Editing a minibinder against a bacterial DUF2284 domain-containing protein

Target sequence: MRNFLDLLELARHLGAVDATLIEVKDIVVRDELAGMCLEPRCDGYGRSLSCPPQVAGPQGFREMMPEYNKALVFKLEVPKEVAFSFERNEVLALIHEIGAEVETAARKMGAIQARAFAGGSCKELFCADYPECRVLDEGKPCRNPHLARPSMSGHGIDVGKLMETAGWPQNSVIAKDGATATFTGLVLLE

Starting minibinder, 63 residues: DDRDRDEDDIEALELLDDEELERMRSKRFRRLFKIWMRHGADPEAIARFLAFMMENRRRFRQR

Co-folded model of the target and the binder:
């Protein structure tokens, strides 16, 4: 059995304030959460590989869940006002980056099916300076294949329940008065 | 550039050892640090953020 504890340390080294392992069977998927991206459509809809309709969706995620037993969940904490500012995109980009590095490290350890999930539109986060997505609109290779990851919300993943399963209270690890916001990433391991 | 940093950023960096300074030179960690400094979190929250990031150095040493 592979020792995933090194991946928890990697996630923390990369910037996560906490990381833990969970059972994949405990991940809650709700169709209506993916539907919120459709109605009203979020800015990422149809524009990126990380958002609907390009992702596998809730059903696709449920179909992949039986292939896994363990997942790594990690979080960043930032000042609460960041969630209501344009700088939330910096945090979402960090979630993509950390998740992709953990996924890559897991695959190098032999978890060849490891898959990271993040949040936000990869088009907005990594390709804002380009008019369109190279893959969707030109049929060419992604500009950021080592960074961009599919969104959890586009798969209907209930992030609130994910955090409960991870044993993370609503309160901040860094600040005890609710002065922070939490951003979460997920890596299916094996 | 370095001249665009505020004095709080500079003072916090002076408290770090070489390994921690190398982590701060990581573009990813520096982006997180700037977010914390820019958004006016109280000094205790910033100190706890830095203390948490320092704990990673201790873990590397223990292996």
């Amino acid at each position: 059995m592979r020792n995933f504890l090194d991946l928890l340390e990697l996630a923390r080294h990369l910037g996560a304030v906490d990381a833990t392992l969970i059972e994949v069977k405990d991940i809650v998927v709700r169709d209506e959460l993916a539907g919120m991206c459709l109605e009203p459509r979020c800015d990422g809809y149809g524009r990126s590989l990380s958002c609907p309709p390009q992702v596998a969706g809730p059903q696709g995620f449920r179909e992949m869940m039986p292939e896994y037993n363990k997942a790594l969940v990690f979080k960043l904490e930032v000042p609460k006002e960041v969630a209501f500012s344009f700088e939330r995109n910096e945090v979402l980009a960090l979630i993509h980056e950390i998740g992709a590095e953990v996924e890559t490290a897991a695959r190098k350890m032999g978890a060849i099916q490891a898959r990271a999930f993040a949040g936000g539109s990869c088009k907005e986060l990594f390709c804002a300076d380009y008019p369109e997505c190279r893959v969707l609109d030109e049929g060419k290779p992604c500009r950021n294949p080592h960074l961009a990851r599919p969104s959890m919300s586009g798969h209907g993943i209930d992030v609130g329940k994910l955090m409960e399963t991870a044993g993370w209270p609503q309160n901040s690890v860094i600040a005890k008065d609710g002065a922070t916001a939490t951003f979460t990433g997920l890596v299916l391991l094996e | 550039d370095d001249r665009d940093r505020d004095e709080d950023d500079i003072e916090a960096l002076e408290l770090l050892d070489d390994e921690e300074l190398e982590r701060m030179r990581s573009k990813r960690f520096r982006r997180l640090f700037k977010i914390w400094m820019r958004h006016g979190a109280d000094p205790e929250a910033i100190a706890r953020f830095l203390a948490f990031m320092m704990e990673n150095r201790r873990r590397f040493r223990q292996r």

The binder's second helix lies across a nonpolar target patch that includes L14, V78, L94 and I98, bordered by acidic E87, E90, E97 and E101. Its third helix meets target R12, H13, V17 and I174. All structures and outcomes here are computed, not measured. Each trial edits the template, the best design so far, and is compared with it. Edits always name binder residues.

1. Is R23K/L32M/A41E favourable for binding? Binder R23 grazes target H13, L32 rests on target G15, L76 and L94, and A41 has no stable contact. Prediction: neither favourable nor unfavourable, so the template stays. The binder shifts, M32 meets target V78 and L94, and E41 approaches the like-charged target E81. These changes may be small or may cancel.

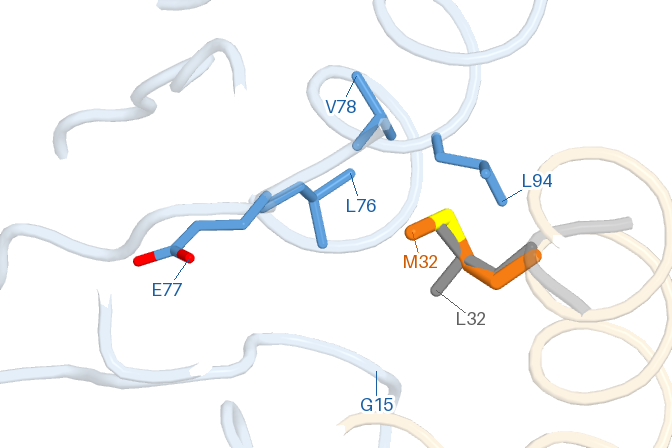
L32M near target G15, L76, V78 and L94, with the old side chain gray, the new one orange and target residues blue. In every panel, a dashed line is a polar contact in that particular model; the text counts only contacts that most of the models share.

2. How does I35T affect affinity? Binder I35 sits against target V78, V82 and E90. Prediction: affinity decreases, and the edit is dropped. The variant cannot be placed reliably on the target. Threonine is smaller and more polar than isoleucine, so it probably suits the two valines poorly.

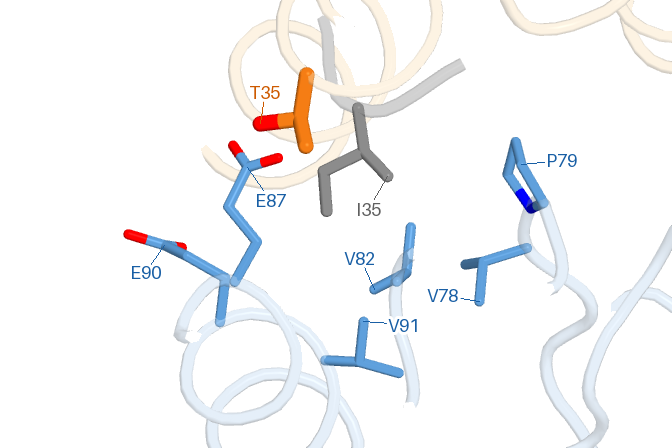
I35T, laid onto the template's pose, near target V78, V82 and E90.

3. Does R38Y make the binder bind better? Binder R38 forms a salt bridge with target E87. Prediction: no, binding stays about the same, and R38 remains. Y38 finds no lasting partner, but binder I35 and R57 gain contacts with target E87 and H13, respectively. The salt bridge appears dispensable.

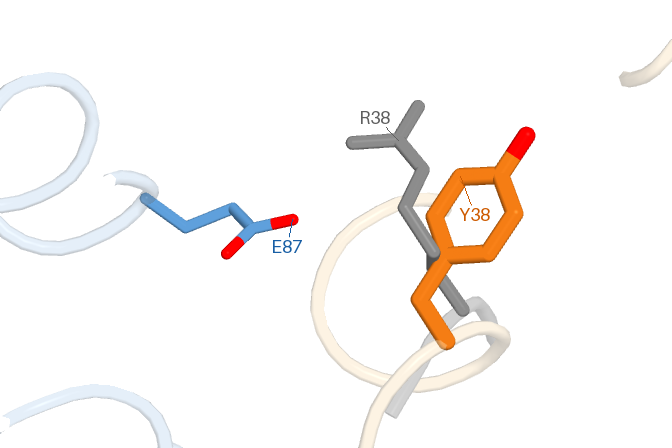
R38Y beside target E87.

4. What does W36A/R48F/F52D mean for recognition of the target? Binder W36 nestles among target E77, V78, P79, I174 and T180, hydrogen bonding to the E77 backbone. R48 touches target I174 and bonds to its backbone, while F52 covers target V17. Prediction: recognition suffers, and the template stands. No dependable bound arrangement emerges. Losing the large tryptophan ring is a plausible cause, though all three edits could contribute.

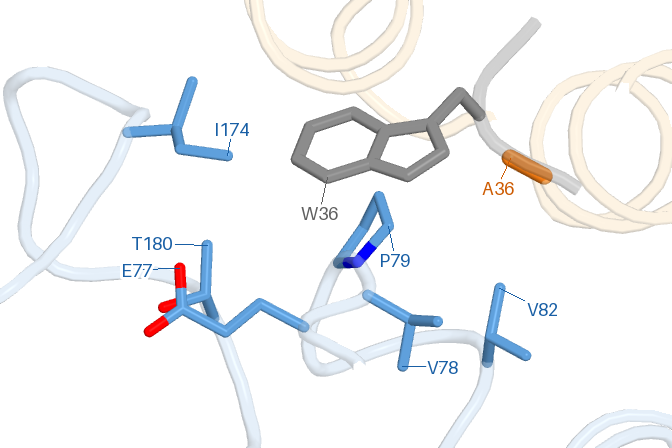
W36A among target E77, V78, P79, I174 and T180.

5. In which direction does R28E/R31E/R48Q move binding? Binder R28 pairs with target E97 and E101, and R31 with target E90 and E97; both also lie on target L94. R48 holds target I174. Prediction: downward, so the edits are discarded. The variant's placement is uncertain, but glutamates facing an acidic helix would probably be repelled. The share due to R48Q is unknown.

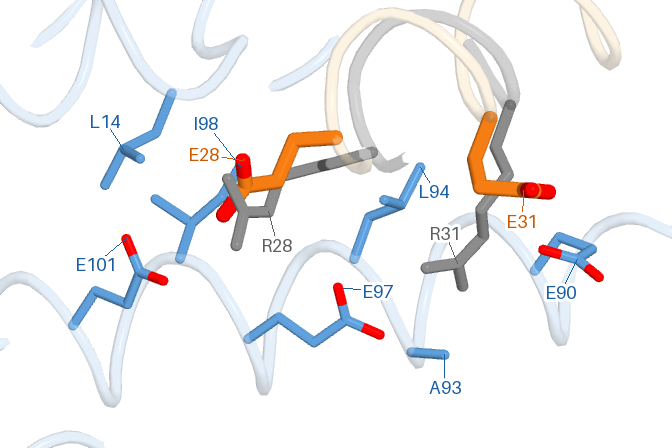
R28E/R31E, laid onto the template's pose, near target E90, L94, E97 and E101.

6. What does A45V do to the interaction? Binder A45 only brushes target I174 and A175. Prediction: nothing notable, and the template is unchanged. V45 now rests against target A175, apparently too small a gain to matter.

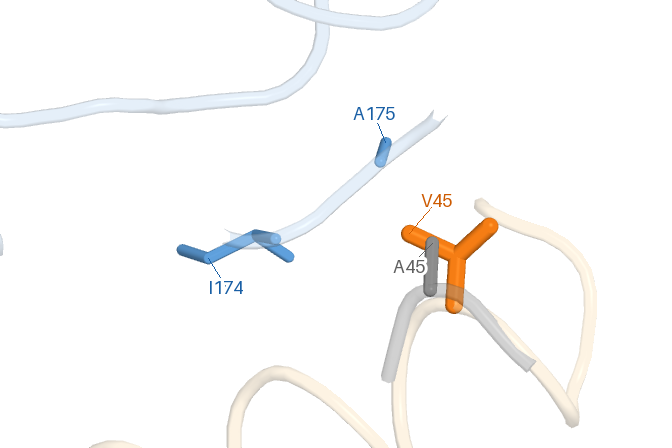
A45V beside target I174 and A175.

7. Is S26T favourable or unfavourable for binding? Binder S26, in the second helix, makes no consistent target contact. Prediction: favourable, and S26T enters the template. T26 has no steady partner either, but the binder shifts. Its A12 and L13 reach target H146 and T104, and its E22 hydrogen bonds to target H13, while its R28 and L32 lose target L14 and L76. The benefit seems indirect, as local contacts do not explain it.

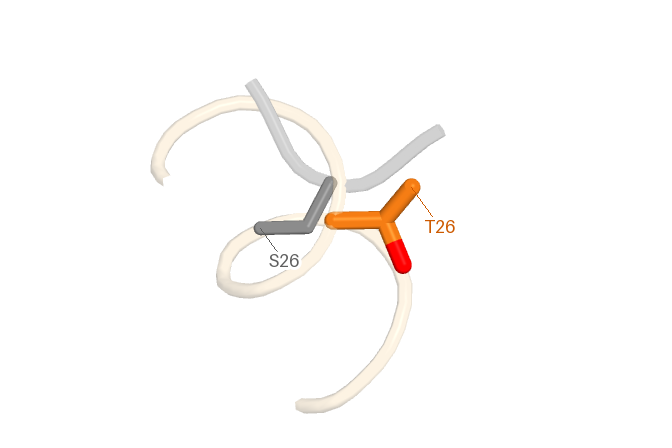
S26T, with no target residue near enough to draw.

8. What effect does E11Q have on affinity? Binder E11, in the first helix, skims target H146. Prediction: no discernible effect, so E11 stays. Q11 makes the same glancing contact, suggesting that this charge matters little.

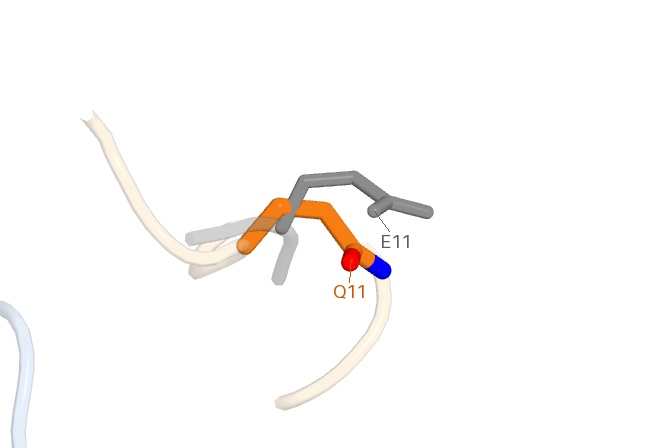
E11Q, with no target residue within drawing range.

9. Does F52Y/M53N/N56Y improve binding? In the binder's third helix, F52 touches target V17 and V173, M53 target G15 and V17, and N56 target R12. Prediction: no, it binds worse, and the template stays. The pose moves, with Y52 hydrogen bonding to the target V17 backbone and Y56 to target R12, while N53 loses contact. The new bonds may not repay the lost methionine packing, although no edit is isolated.

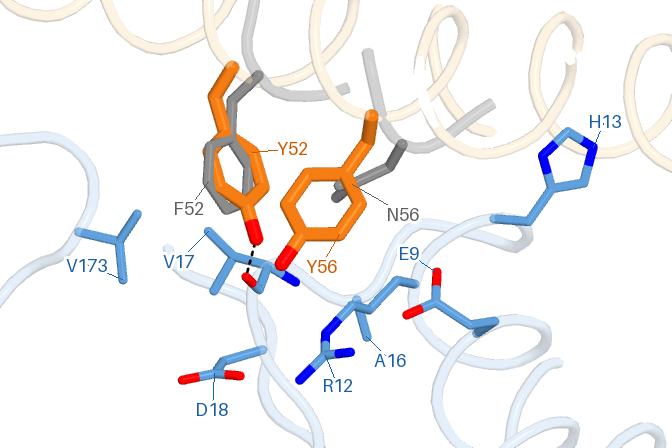
F52Y/N56Y near target R12, V17 and V173.

10. How does L13M/W36Y/F49W change recognition? Binder L13 lies on target E101 and T104, W36 occupies its site around target P79, and F49 touches target I174. Prediction: recognition suffers, and none is kept. M13 meets target T104 and H146, and W49 retains target I174. Y36 preserves the bond to the target E77 backbone but stops packing against E77, I174 and T180. The smaller ring may underfill this site, though the other edits could share the blame.

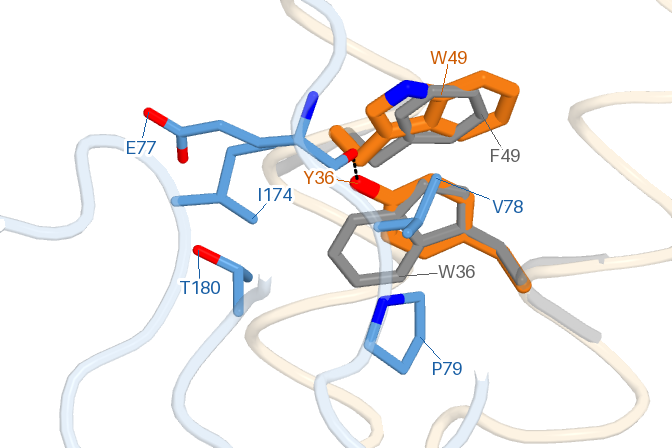
W36Y/F49W near target E77, V78, P79, I174 and T180.

11. Which way does binding move with L13Q? Binder L13 reaches from a loop to target E101 and T104. Prediction: neither way, so L13 remains. Q13 only grazes target K108, and binder R25 loses contacts, but binder L21 gains target L10 and H13. Such rearrangement may compensate for the missing leucine.

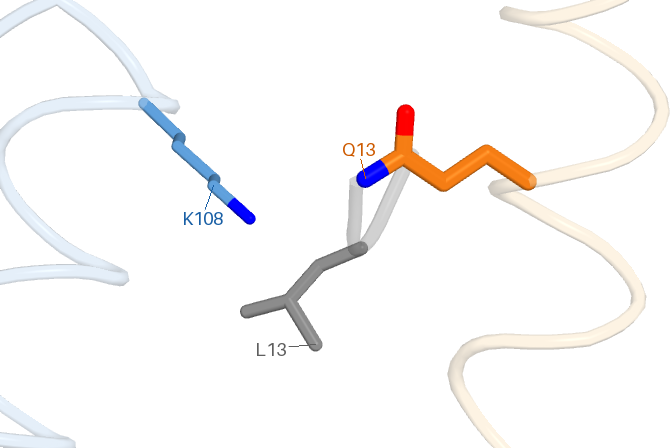
L13Q near target K108, with the old binder laid onto the new pose.

12. What does F52V/F60W do to the interaction? Binder F52 contacts target V17 and V173, while F60 lies along target E9, L10 and H13. Prediction: it tightens the interaction, and both edits join the template. Both new residues keep those partners. Elsewhere, binder R48 packs against target I174, N56 bonds to the target A16 backbone, and the binder E14 backbone bonds to target K108. Tryptophan may cover the target helix better, or valine may let its neighbours settle closer.

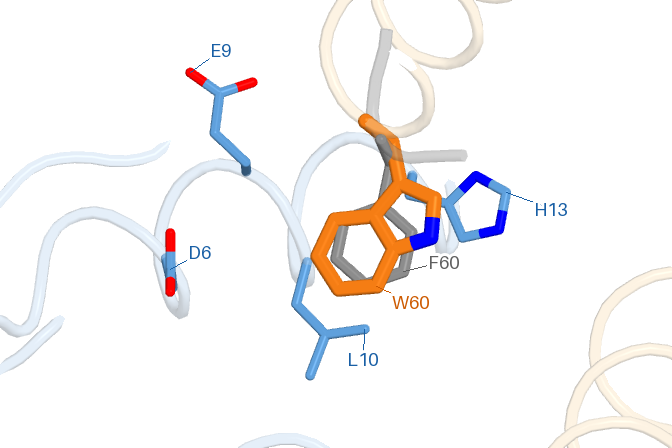
F60W beside target D6, E9, L10 and H13.

13. Is R28I/F29V/N56Y favourable for binding? Binder R28 touches target L94 and I98 and forms salt bridges with E97 and E101. F29 has no regular contact, and N56 meets target R12 and the A16 backbone. Prediction: favourable, and all three carry forward. I28 fits against target L14, L94 and I98. Y56 lies on target R12 and V17, bonding to the V17 backbone. Binder L21 and M24 gain contacts as L13 loses them. Better nonpolar packing plausibly outweighs the lost salt bridges, but the credit belongs to the set.

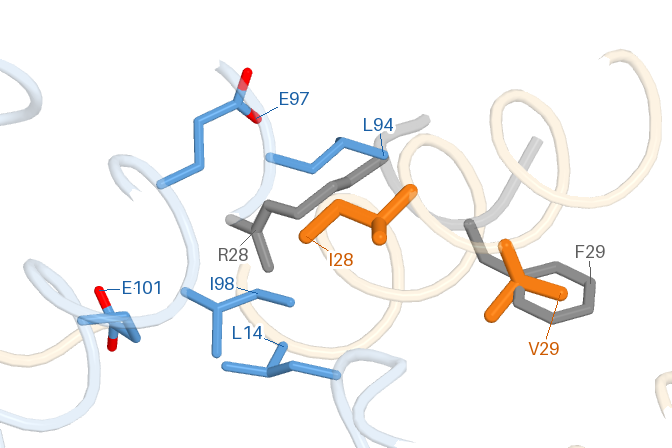
R28I/F29V near target L14, L94, E97, I98 and E101.

14. How does affinity respond to R38Y/F49K/R57H? Binder R38 pairs with target E87, F49 rests on target I174, and R57 on target H13. Prediction: affinity decreases, and the template stands. H57 keeps its partner and Y38 scarcely reaches its own, while neither K49 nor binder R48 packs against target I174. Since R38Y alone looked neutral earlier, uncovering I174 is the likelier cause.

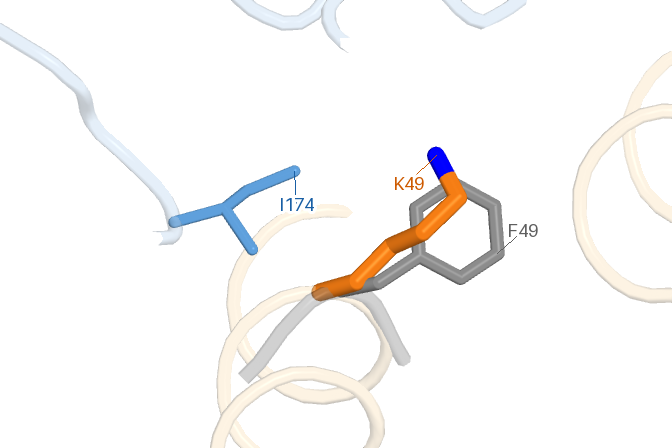
F49K beside target I174.

15. Does I28Y/Y56V give better binding? Binder I28 contacts target L14, L94 and I98, and Y56 spans target R12 and V17. Prediction: no, it binds worse, and both edits are dropped. Y28 keeps those partners and adds target E97, but binder M24 and R25 lose target L14. V56 touches target R12 and H13, giving up V17. Crowding at position 28, shorter reach at 56, or both could be responsible.

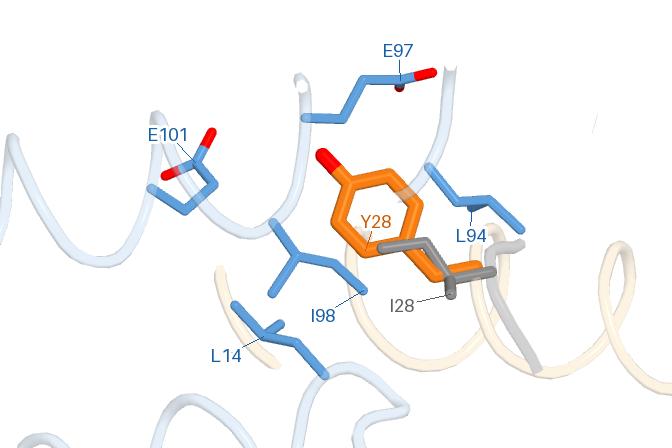
I28Y among target L14, L94, E97 and I98.

16. How does Y56F affect recognition? Binder Y56 lies against target R12 and V17 and hydrogen bonds to the V17 backbone. Prediction: recognition looks essentially the same, so Y56 stays. F56 loses the bond but keeps the packing, and binder V52 gains target I174. The ring seems to matter more than its hydroxyl.

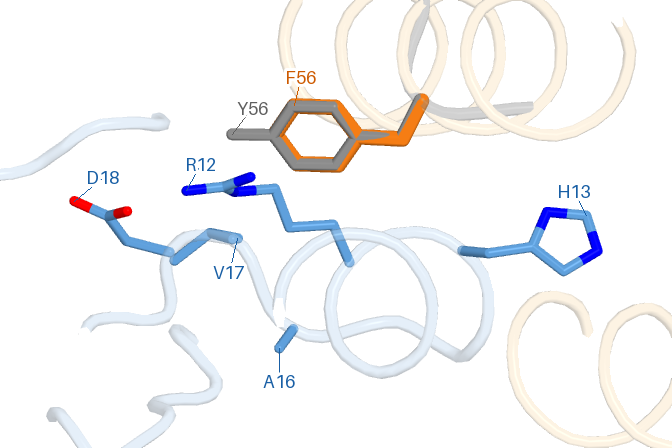
Y56F near target R12, A16 and V17.

17. In which direction does L15F shift binding? Binder L15, in a loop, leans on target K108. Prediction: no directional change, and the template stays. F15 makes no persistent contact, while binder V52 gains target I174 and binder L21 loses target H13. The loop contact probably contributes little.

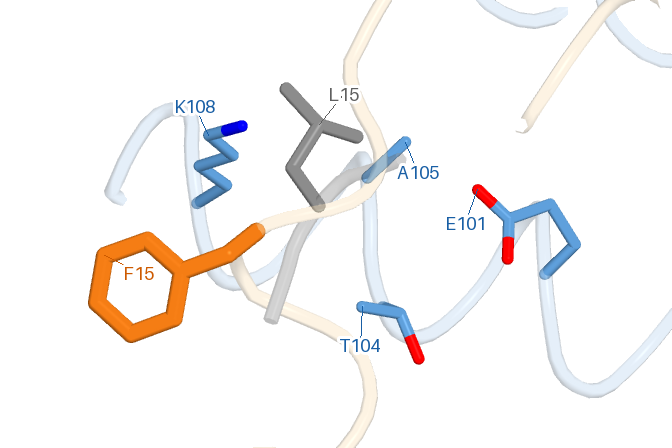
L15F near target E101, T104, A105 and K108.

The best design carries S26T/R28I/F29V/F52V/N56Y/F60W and is predicted to bind far better than the start.

Final sequence: DDRDRDEDDIEALELLDDEELERMRTKIVRRLFKIWMRHGADPEAIARFLAVMMEYRRRWRQR

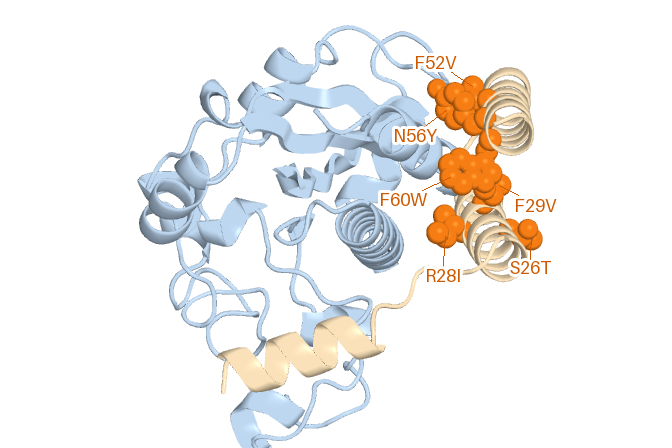
The final complex, with the target pale blue, the binder pale orange and side chains that differ from the start as orange spheres.

For this target, the predictions favour a nonpolar face on the binder's second helix. I28, L32 and I35 cover the patch around target L14, V78 and L94, and W36 fills the site between target P79 and I174. Binder R31 complements target E90 and E97, whereas the salt bridges from positions 28 and 38 appear replaceable. Threonine is preferred to serine at 26, apparently indirectly.

On the third helix, the predictions favour F49 against target I174, M53 over target G15, an aromatic ring at 56 across target R12 and V17, and W60, together with the smaller V52, for the face along target L10 and H13. Most of these preferences come from combined edits, so they are tentative individually.

The predictions argue against threonine at binder position 35 and, less directly, against acids at 28 and 31, smaller side chains at 36, polar ones at 49 and 53, and a bulky 28 paired with a small 56. Overall, they favour preserving fitted nonpolar contacts over trading them for extra hydrogen bonds.